# Fitting a nanobody to a transglycosylase SLT domain

One helical tyrosine stands out on this target, a transglycosylase SLT domain-containing protein from Alphaproteobacteria: the starting nanobody meets it with both framework and CDR3. All structures and binding effects here are computed, not measured, and may be mistaken.

Target: MLLGYAGSERGTLDGLIAHYATQYDVPEHLVRRVIVRESNYNPAARNGPYYGLMQISHATARGMGYRGEPAGLLDAETNLRYAVRYLAGAYMTAGHNDDRAVQFYARGYYYDAKRLGLLEKSGLR

Starting nanobody: QVQLQESGGGSVQAGGSLKLSCAASGRTFSLLTMGWFRQAPGQDREFVATIEPGGGTDYADSVKGRFTISRDNAKNTGYLQMNSLKPEDTAVYYCAASEDRKFFSDDTVSYWGQGTQVTVSS

The predicted pose of the binder on its target:
């Protein structure tokens, strides 16, 4: 069970990162690499359509199962819950290669996953 | 809202070059990620290249070093320069655009062009 923490986000954030990395079978270092690249650990980051720690769009988050409002993706746990799922699909489609997974996370990987028969397993269908 | 019109397709011999254009009308092109995809007969649609609003680019391994994606935001136009063409590059090429930074599925591509045929003879 995880809760959002206002007063100790880095310590709490480490727990959340570990939790969702484990849940979606993604290396924790890869999740952290994407967070650094996307927001440098700023859960309030906004860049165009992209929100929060992992700079996920509302459309992408909805594809991962999110049903809330776009601004909810500025909550650290909510962002991780859906963006780490998306990264897990990228990691799988990348054959567990870290550099390619980051590339797929950034550009999308639907057709790559389709060629590999991984749409259902990655949650893209 | 946004309409995309490809041009520049045609037939060339292997080793030749073509430059595709994708003219966008309607919504501000400068806010969109633009990409090129292709589909050969009997195959699934394949990612070719993408360019973000800020100019960051990415390419499929099969085209790296031969194809260059670019954009001219003042003209609302994207381009794909295709050099050293091979028969395997023969396909219908589609321009695509999305409000998302990158394309992640058919469902998130906001706009597609009609396609332009590229044929590369041996």
């Amino acid at each position: 069970m995880l809760l959002g923490y206002a007063g100790s986000e880095r310590g709490t954030l480490d727990g959340l990162i570990a939790h969702y990395a484990t849940q979606y079978d993604v290396p924790e270092h890869l999740v952290r690499r994407v967070i650094v690249r996307e927001s440098n650990y700023n859960p309030a980051a906004r860049n165009g359509p992209y929100y929060g720690l992992m700079q996920i769009s509302h459309a992408t988050a909805r594809g991962m199962g999110y049903r809330g409002e776009p601004a909810g993706l500025l909550d650290a746990e909510t962002n991780l819950r859906y963006a780490v799922r998306y990264l897990a699909g990228a990691y799988m489609t990348a054959g567990h290669n870290d550099d390619r997974a980051v590339q797929f996370y950034a550009r999308g990987y639907y057709y790559d996953a389709k060629r590999l028969g991984l749409l259902e397993k990655s949650g893209l269908r | 809202q946004v309409q995309l019109q490809e041009s520049g397709g045609g037939s060339v011999q292997a080793g030749g070059s073509l430059k595709l254009s994708c003219a966008a009308s309607g919504r501000t092109f400068s806010l969109l990620t633009m990409g090129w995809f292709r589909q050969a007969p009997g195959q699934d649609r394949e990612f070719v290249a993408t360019i973000e609003p800020g100019g960051g680019t990415d390419y499929a391994d099969s085209v790296k070093g031969r194809f260059t994606i670019s954009r001219d935001n003042a003209k609302n136009t994207g381009y794909l320069q295709m050099n050293s063409l091979k028969p395997e590059d023969t396909a219908v090429y589609y321009c695509a655009a999305s409000e998302d930074r990158k394309f992640f599925s058919d469902d998130t591509v906001s706009y597609w062009g009609q396609g332009t045929q590229v044929t590369v003879s041996s």

Numbering runs sequentially along each chain, without an antibody scheme. That tyrosine is the target's Y111, flanked by the binder's F37, R45 and D106. Each design is compared with the parent sequence, the best so far. Mutated residues are always the binder's, and the partners they touch are the target's.

## 1. T33V, E99D, F103L

T33 in CDR1 has no lasting contact. In CDR3, E99 grazes P49, and the F103 backbone hydrogen-bonds to those of R107 and G108. The modelled interaction gets weaker, with no reliable placement of the binder. Leucine can make the same backbone bonds, so the contacts offer little explanation.

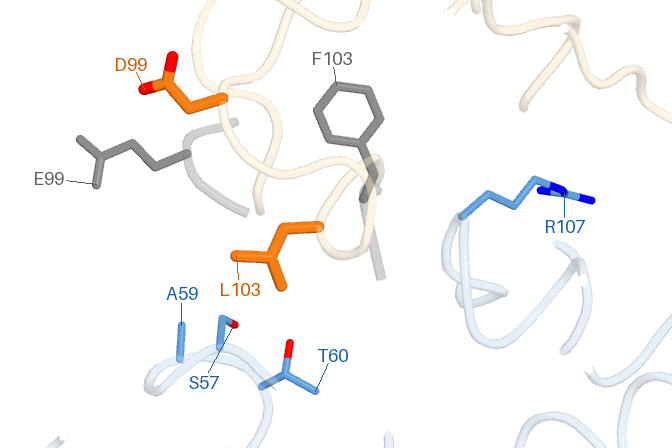
F103L and E99D near target S57, A59, T60 and R107, with old side chains gray, new ones orange and target residues blue. Only one of the repeated predictions is pictured each time, with dashes for its possible hydrogen bonds; the description keeps to bonds found in a majority of the models.

## 2. R101N, K102Y, F104T

These CDR3 residues lie against Y50, against A106 and R107, and against T60 and Y86, respectively. Replacing them weakens the modelled interaction and leaves the docking uncertain. Losing two positive charges and a ring together may be too much.

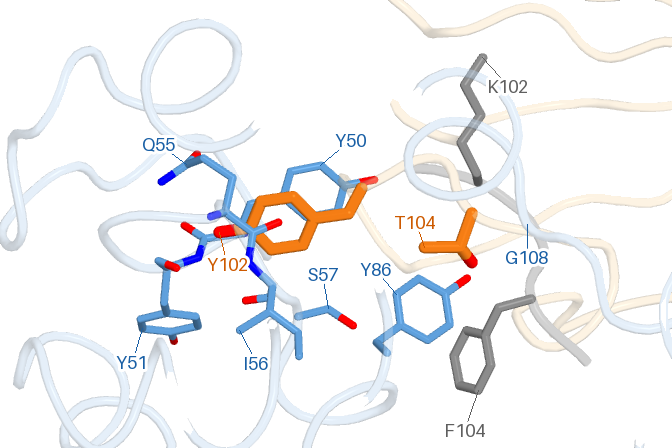
K102Y and F104T on the parent's pose, near target Y50, Q55 and Y86.

## 3. D58R

D58 in CDR2 hydrogen-bonds to Q103 and forms a salt bridge with R107. With arginine, the modelled interaction is weaker and no convincing complex emerges. A long cation beside the target's R107 probably brings repulsion and crowding.

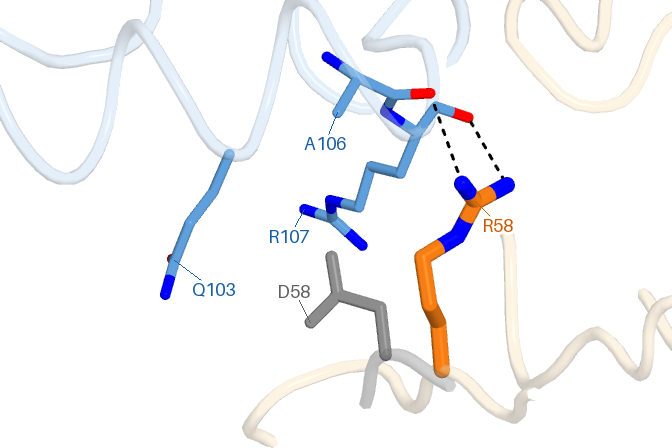
D58R beside target Q103, A106 and R107.

## 4. D58Y, F104L, S105R

D58 pairs with R107, F104 rests on T60 and Y86, and S105 sits against Y110. The modelled interaction weakens, without a dependable pose. Added bulk at 58 or 105 could be responsible, as could the lost ring.

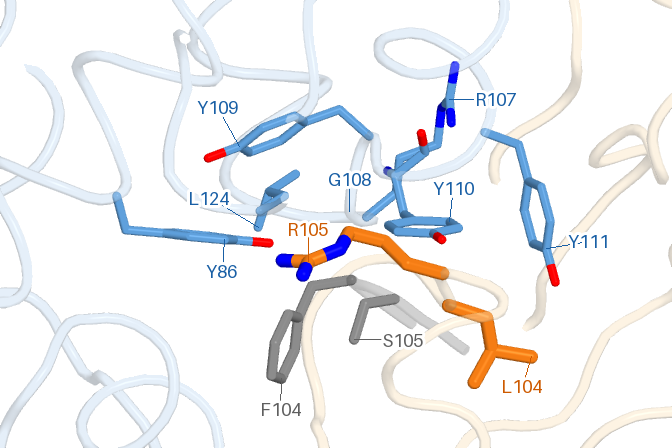
F104L and S105R on the parent's pose, near target Y86, Y110 and Y111.

## 5. K102R

K102 in CDR3 leans on A106 and R107. Arginine makes the modelled interaction stronger, and this becomes the parent sequence. R102 forms a salt bridge with E38, packs among Y50, Y86 and Y105, and hydrogen-bonds to the Q55 and Y105 backbones, while its own backbone bonds to Y86. The flat guanidinium, with more hydrogen-bond donors than lysine, seems to suit this aromatic, acidic pocket, outweighing the binder's lost D106 bond to Y111.

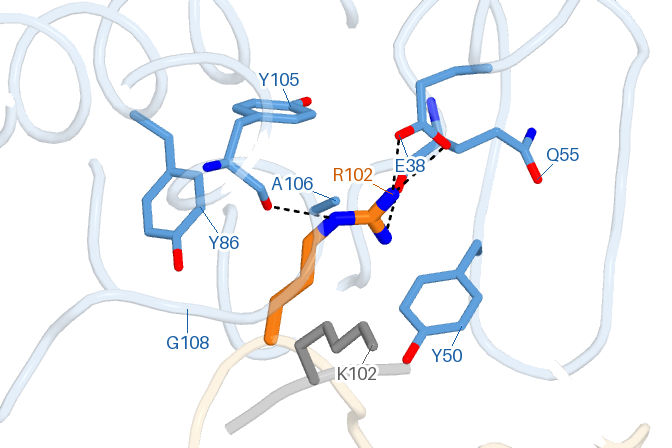
K102R among target E38, Y50, Q55, Y86 and Y105.

## 6. T50Y, R101Y, S105Y

The binder's T50 in CDR2 brushes R107, R101 now pairs with E38 while holding the target's Y50, and S105 meets Y110. The modelled interaction gets much weaker, and the pose is unresolved. Three new rings may crowd the interface, and tyrosine cannot replace the salt bridge.

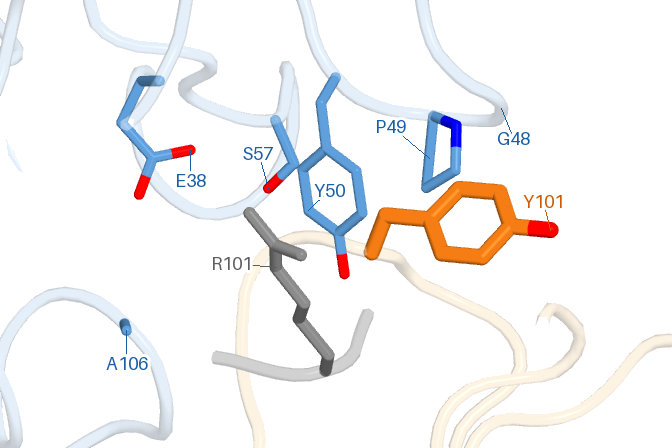
R101Y on the parent's pose, near target E38, P49 and Y50.

## 7. D107E

D107 in CDR3 has no persistent partner. Lengthening it by one methylene greatly weakens the modelled interaction, leaving no trustworthy pose. The contacts do not explain this; aspartate may help shape the loop.

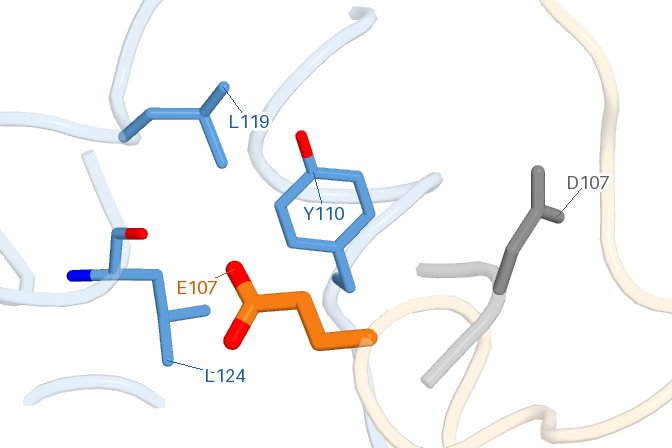
D107E on the parent's pose, near target Y110, L119 and L124.

## 8. D100N, F104L, S105N

D100 in CDR3 hydrogen-bonds to Y50, S57 and T60, F104 now only skims Y111, and S105 touches Y110. The result is a far weaker modelled interaction with no settled pose. Asparagine may accept bonds from those three hydroxyls less well than aspartate, though it is not tested alone.

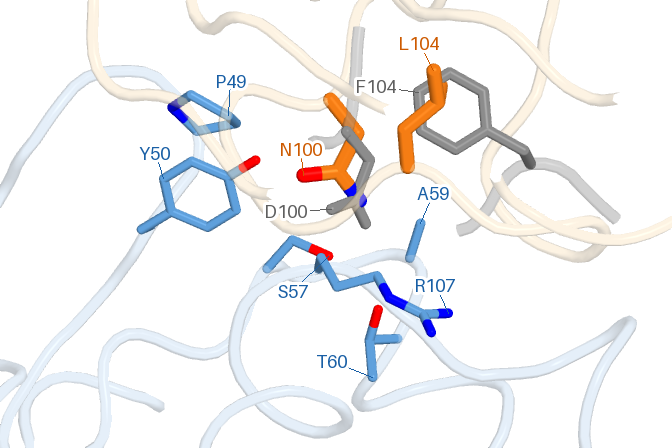
D100N and F104L on the parent's pose, near target Y50, S57 and T60.

## 9. T33Y, F103K, S105D

T33 has no regular partner, F103 now just brushes T60, Y110 and L124, and S105 lies on Y110. The modelled interaction becomes much stronger, and all three are carried forward. Y33 packs against the target's Y50, D105 spans Y110 and Y111, and K103 only grazes T60. The binder's D100 also settles against Y50, while D58 stops packing against R107. Fuller coverage of the target's tyrosines is a plausible reason, but the credit is shared.

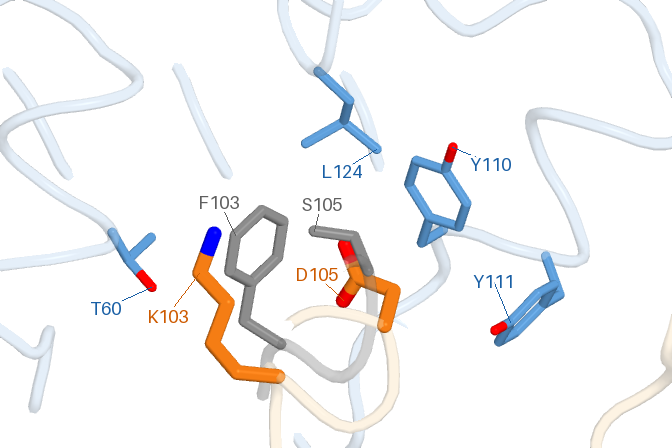
S105D and F103K near target T60, Y110, Y111 and L124.

## 10. D100Y, R102Y, D105V

D100 bonds to Y50 and S57, R102 pairs with E38, and D105 covers Y110 and Y111. Here the modelled interaction weakens sharply and the binder finds no clear position. Rings probably cannot reproduce the charged interactions at 100 and 102.

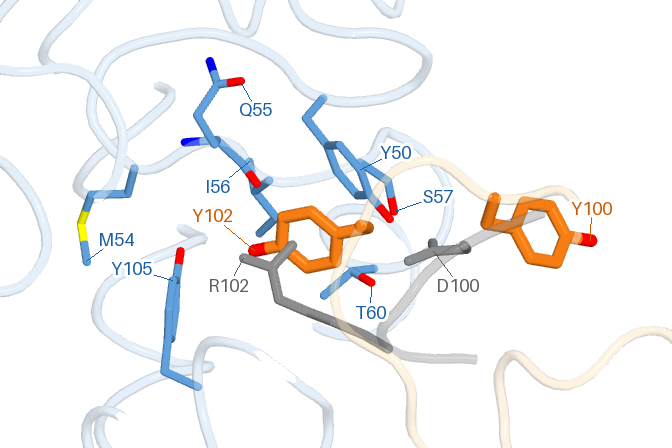
R102Y and D100Y on the parent's pose, near target Y50, Q55, S57 and Y105.

## 11. Y33I, R101S, D105G

Y33 rests on Y50, R101 engages E38, Y50 and A106, and D105 lies along Y110 and Y111. A much weaker modelled interaction follows, with the docking in doubt. Each side chain shrinks, so lost packing and a lost salt bridge are likely contributors.

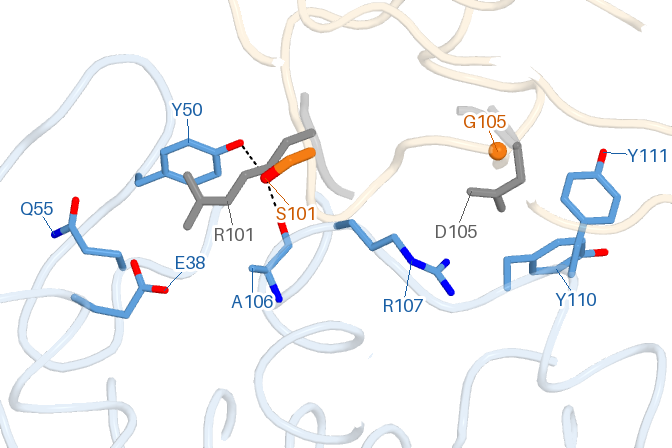
R101S and D105G near target E38, Y50, Y110 and Y111.

## 12. R102G

R102 pairs with E38, bonds to the Q55 and Y105 backbones, and packs against Y86, Y105 and G108. Without its side chain, the modelled interaction is far weaker. The binder still docks, but glycine scarcely reaches Y86 and G108. The binder's R101 picks up the Q55 backbone, and its T50 and D58 meet R107, apparently without compensating. This single mutation isolates the arginine's value.

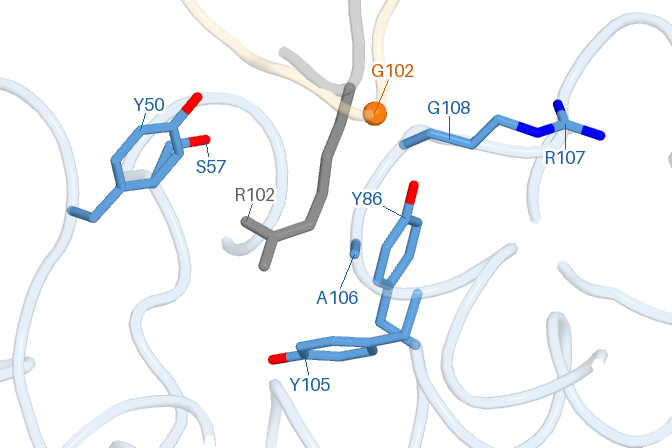
R102G among target Y86, Y105 and G108.

## 13. D100W, R102Y, K103N

D100 bonds to Y50 and S57, R102 fills the E38 pocket, and K103 lightly touches T60. The modelled interaction gets much weaker, and no credible pose remains. As in design 10, aromatic bulk seems a poor substitute for the two charged anchors.

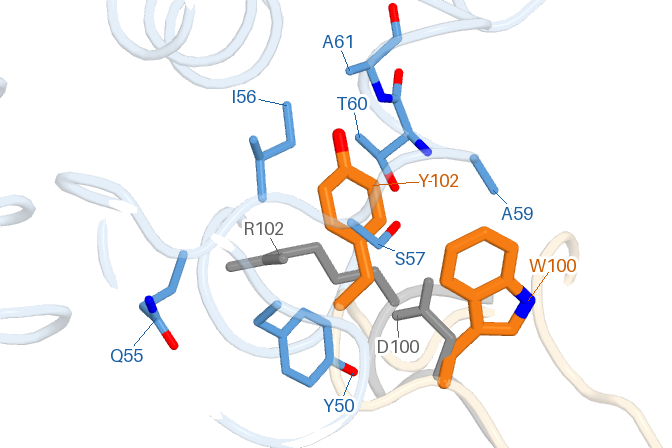
R102Y and D100W on the parent's pose, near target Y50, Q55, S57 and T60.

## 14. D58S, Y59F, V109A

In CDR2, D58 and the Y59 backbone hydrogen-bond to Q103; V109 in CDR3 has no stable contact. This combination strengthens the modelled interaction and becomes the parent sequence. S58 merely brushes R107, and F59 and A109 hold no partner. The gains lie elsewhere: the binder's E46 forms a salt bridge with R115, D106 bonds to Y110, and D105 trades packing against Y111 for a backbone hydrogen bond. Releasing Q103 may let the binder seat better, though no mutation is isolated.

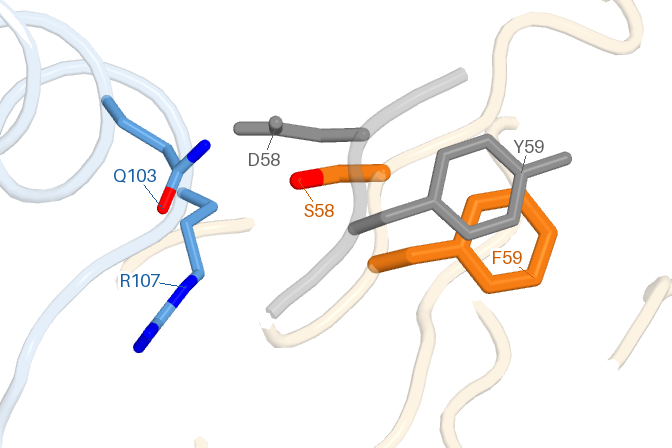
D58S and Y59F beside target Q103 and R107.

## 15. L31D, S58D, D107E

L31 in CDR1 and D107 have no steady partners, and S58 skims R107. The modelled interaction weakens greatly. D31 and E107 remain unengaged, and D58 only grazes Q103 and R107. The binder's R101 gains packing against A106, but E46 loses its bridge to R115 and D106 releases Y110. Given design 7, D107E is a suspect.

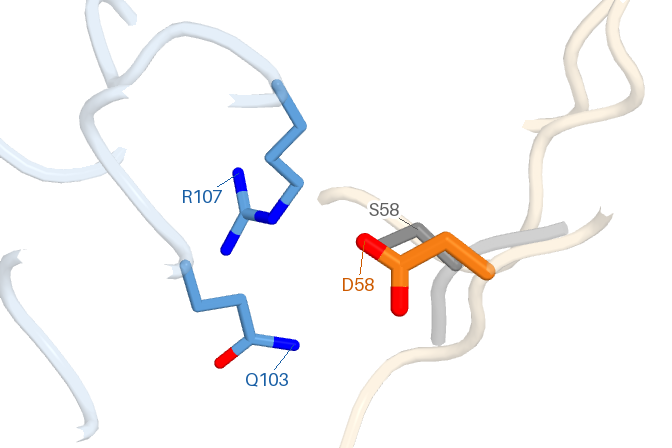
S58D beside target Q103 and R107.

## 16. R102E, F104H, D106E

R102 pairs with E38, F104 brushes Y110 and Y111, and D106 bonds to both tyrosines and pairs with K114. The modelled interaction comes out far weaker. E102 and H104 both bond to T60, which the binder's D100 releases. E106 keeps the K114 bridge but loses both tyrosine hydrogen bonds. Repulsion from E38 probably helps displace the loop.

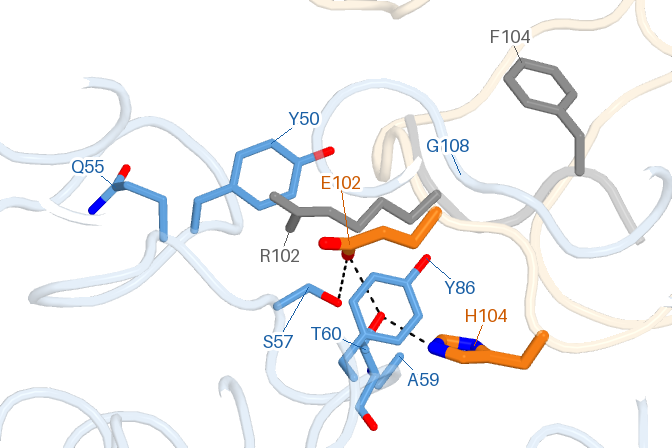
R102E and F104H near target Q55, T60 and Y86.

## 17. D107E

D107 still has no lasting target contact in this parent sequence. With glutamate, the modelled interaction is again much weaker and the pose unreliable. An indirect effect on CDR3 shape is possible, but the contacts cannot establish it.

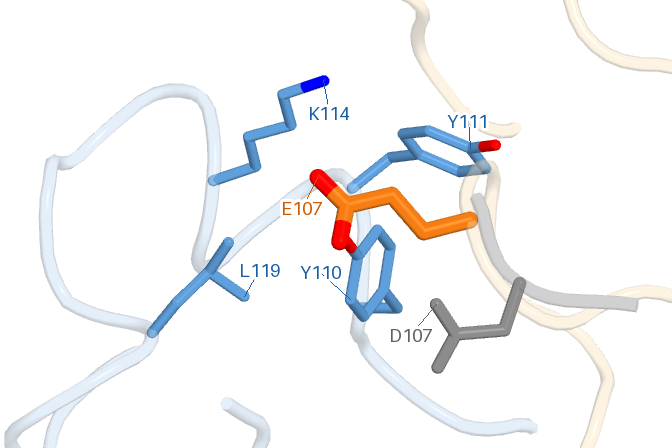
D107E on the parent's pose, near target Y110, Y111 and K114.

## What this target wants

Design 14 is the best overall, carrying T33Y, D58S, Y59F, K102R, F103K, S105D and V109A. Its modelled interaction is far stronger than the starting nanobody's, with a confidently predicted interface.

Final nanobody: QVQLQESGGGSVQAGGSLKLSCAASGRTFSLLYMGWFRQAPGQDREFVATIEPGGGTSFADSVKGRFTISRDNAKNTGYLQMNSLKPEDTAVYYCAASEDRRKFDDDTASYWGQGTQVTVSS

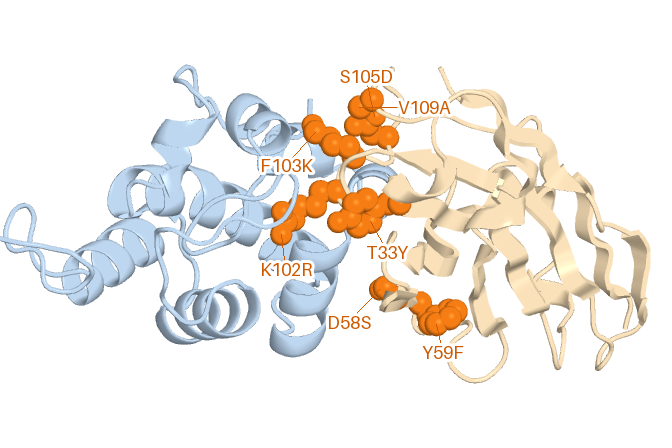
The final complex, with the target pale blue, the binder pale orange and mutated side chains as orange spheres.

The predictions most clearly favor arginine at binder position 102, reaching the target's E38 between tyrosines, with R101 sharing that acid. They also favor D100 for the hydroxyls of the target's Y50, S57 and T60, Y33 against Y50, and aspartates at 105 and 106 along Y110, Y111 and K114, although these are never tested singly. The framework completes the modelled interface: F37, R45 and W112 surround the target's Y111, F47 lies against R107, and E46 and D61 pair with R115 and R100.

The predictions favor keeping binder position 58 small, and avoiding arginine there, aromatic replacements at 100 to 102, and glycine or an acid at 102. They also favor leaving the binder's D107 alone, even though it makes no steady contact with the target.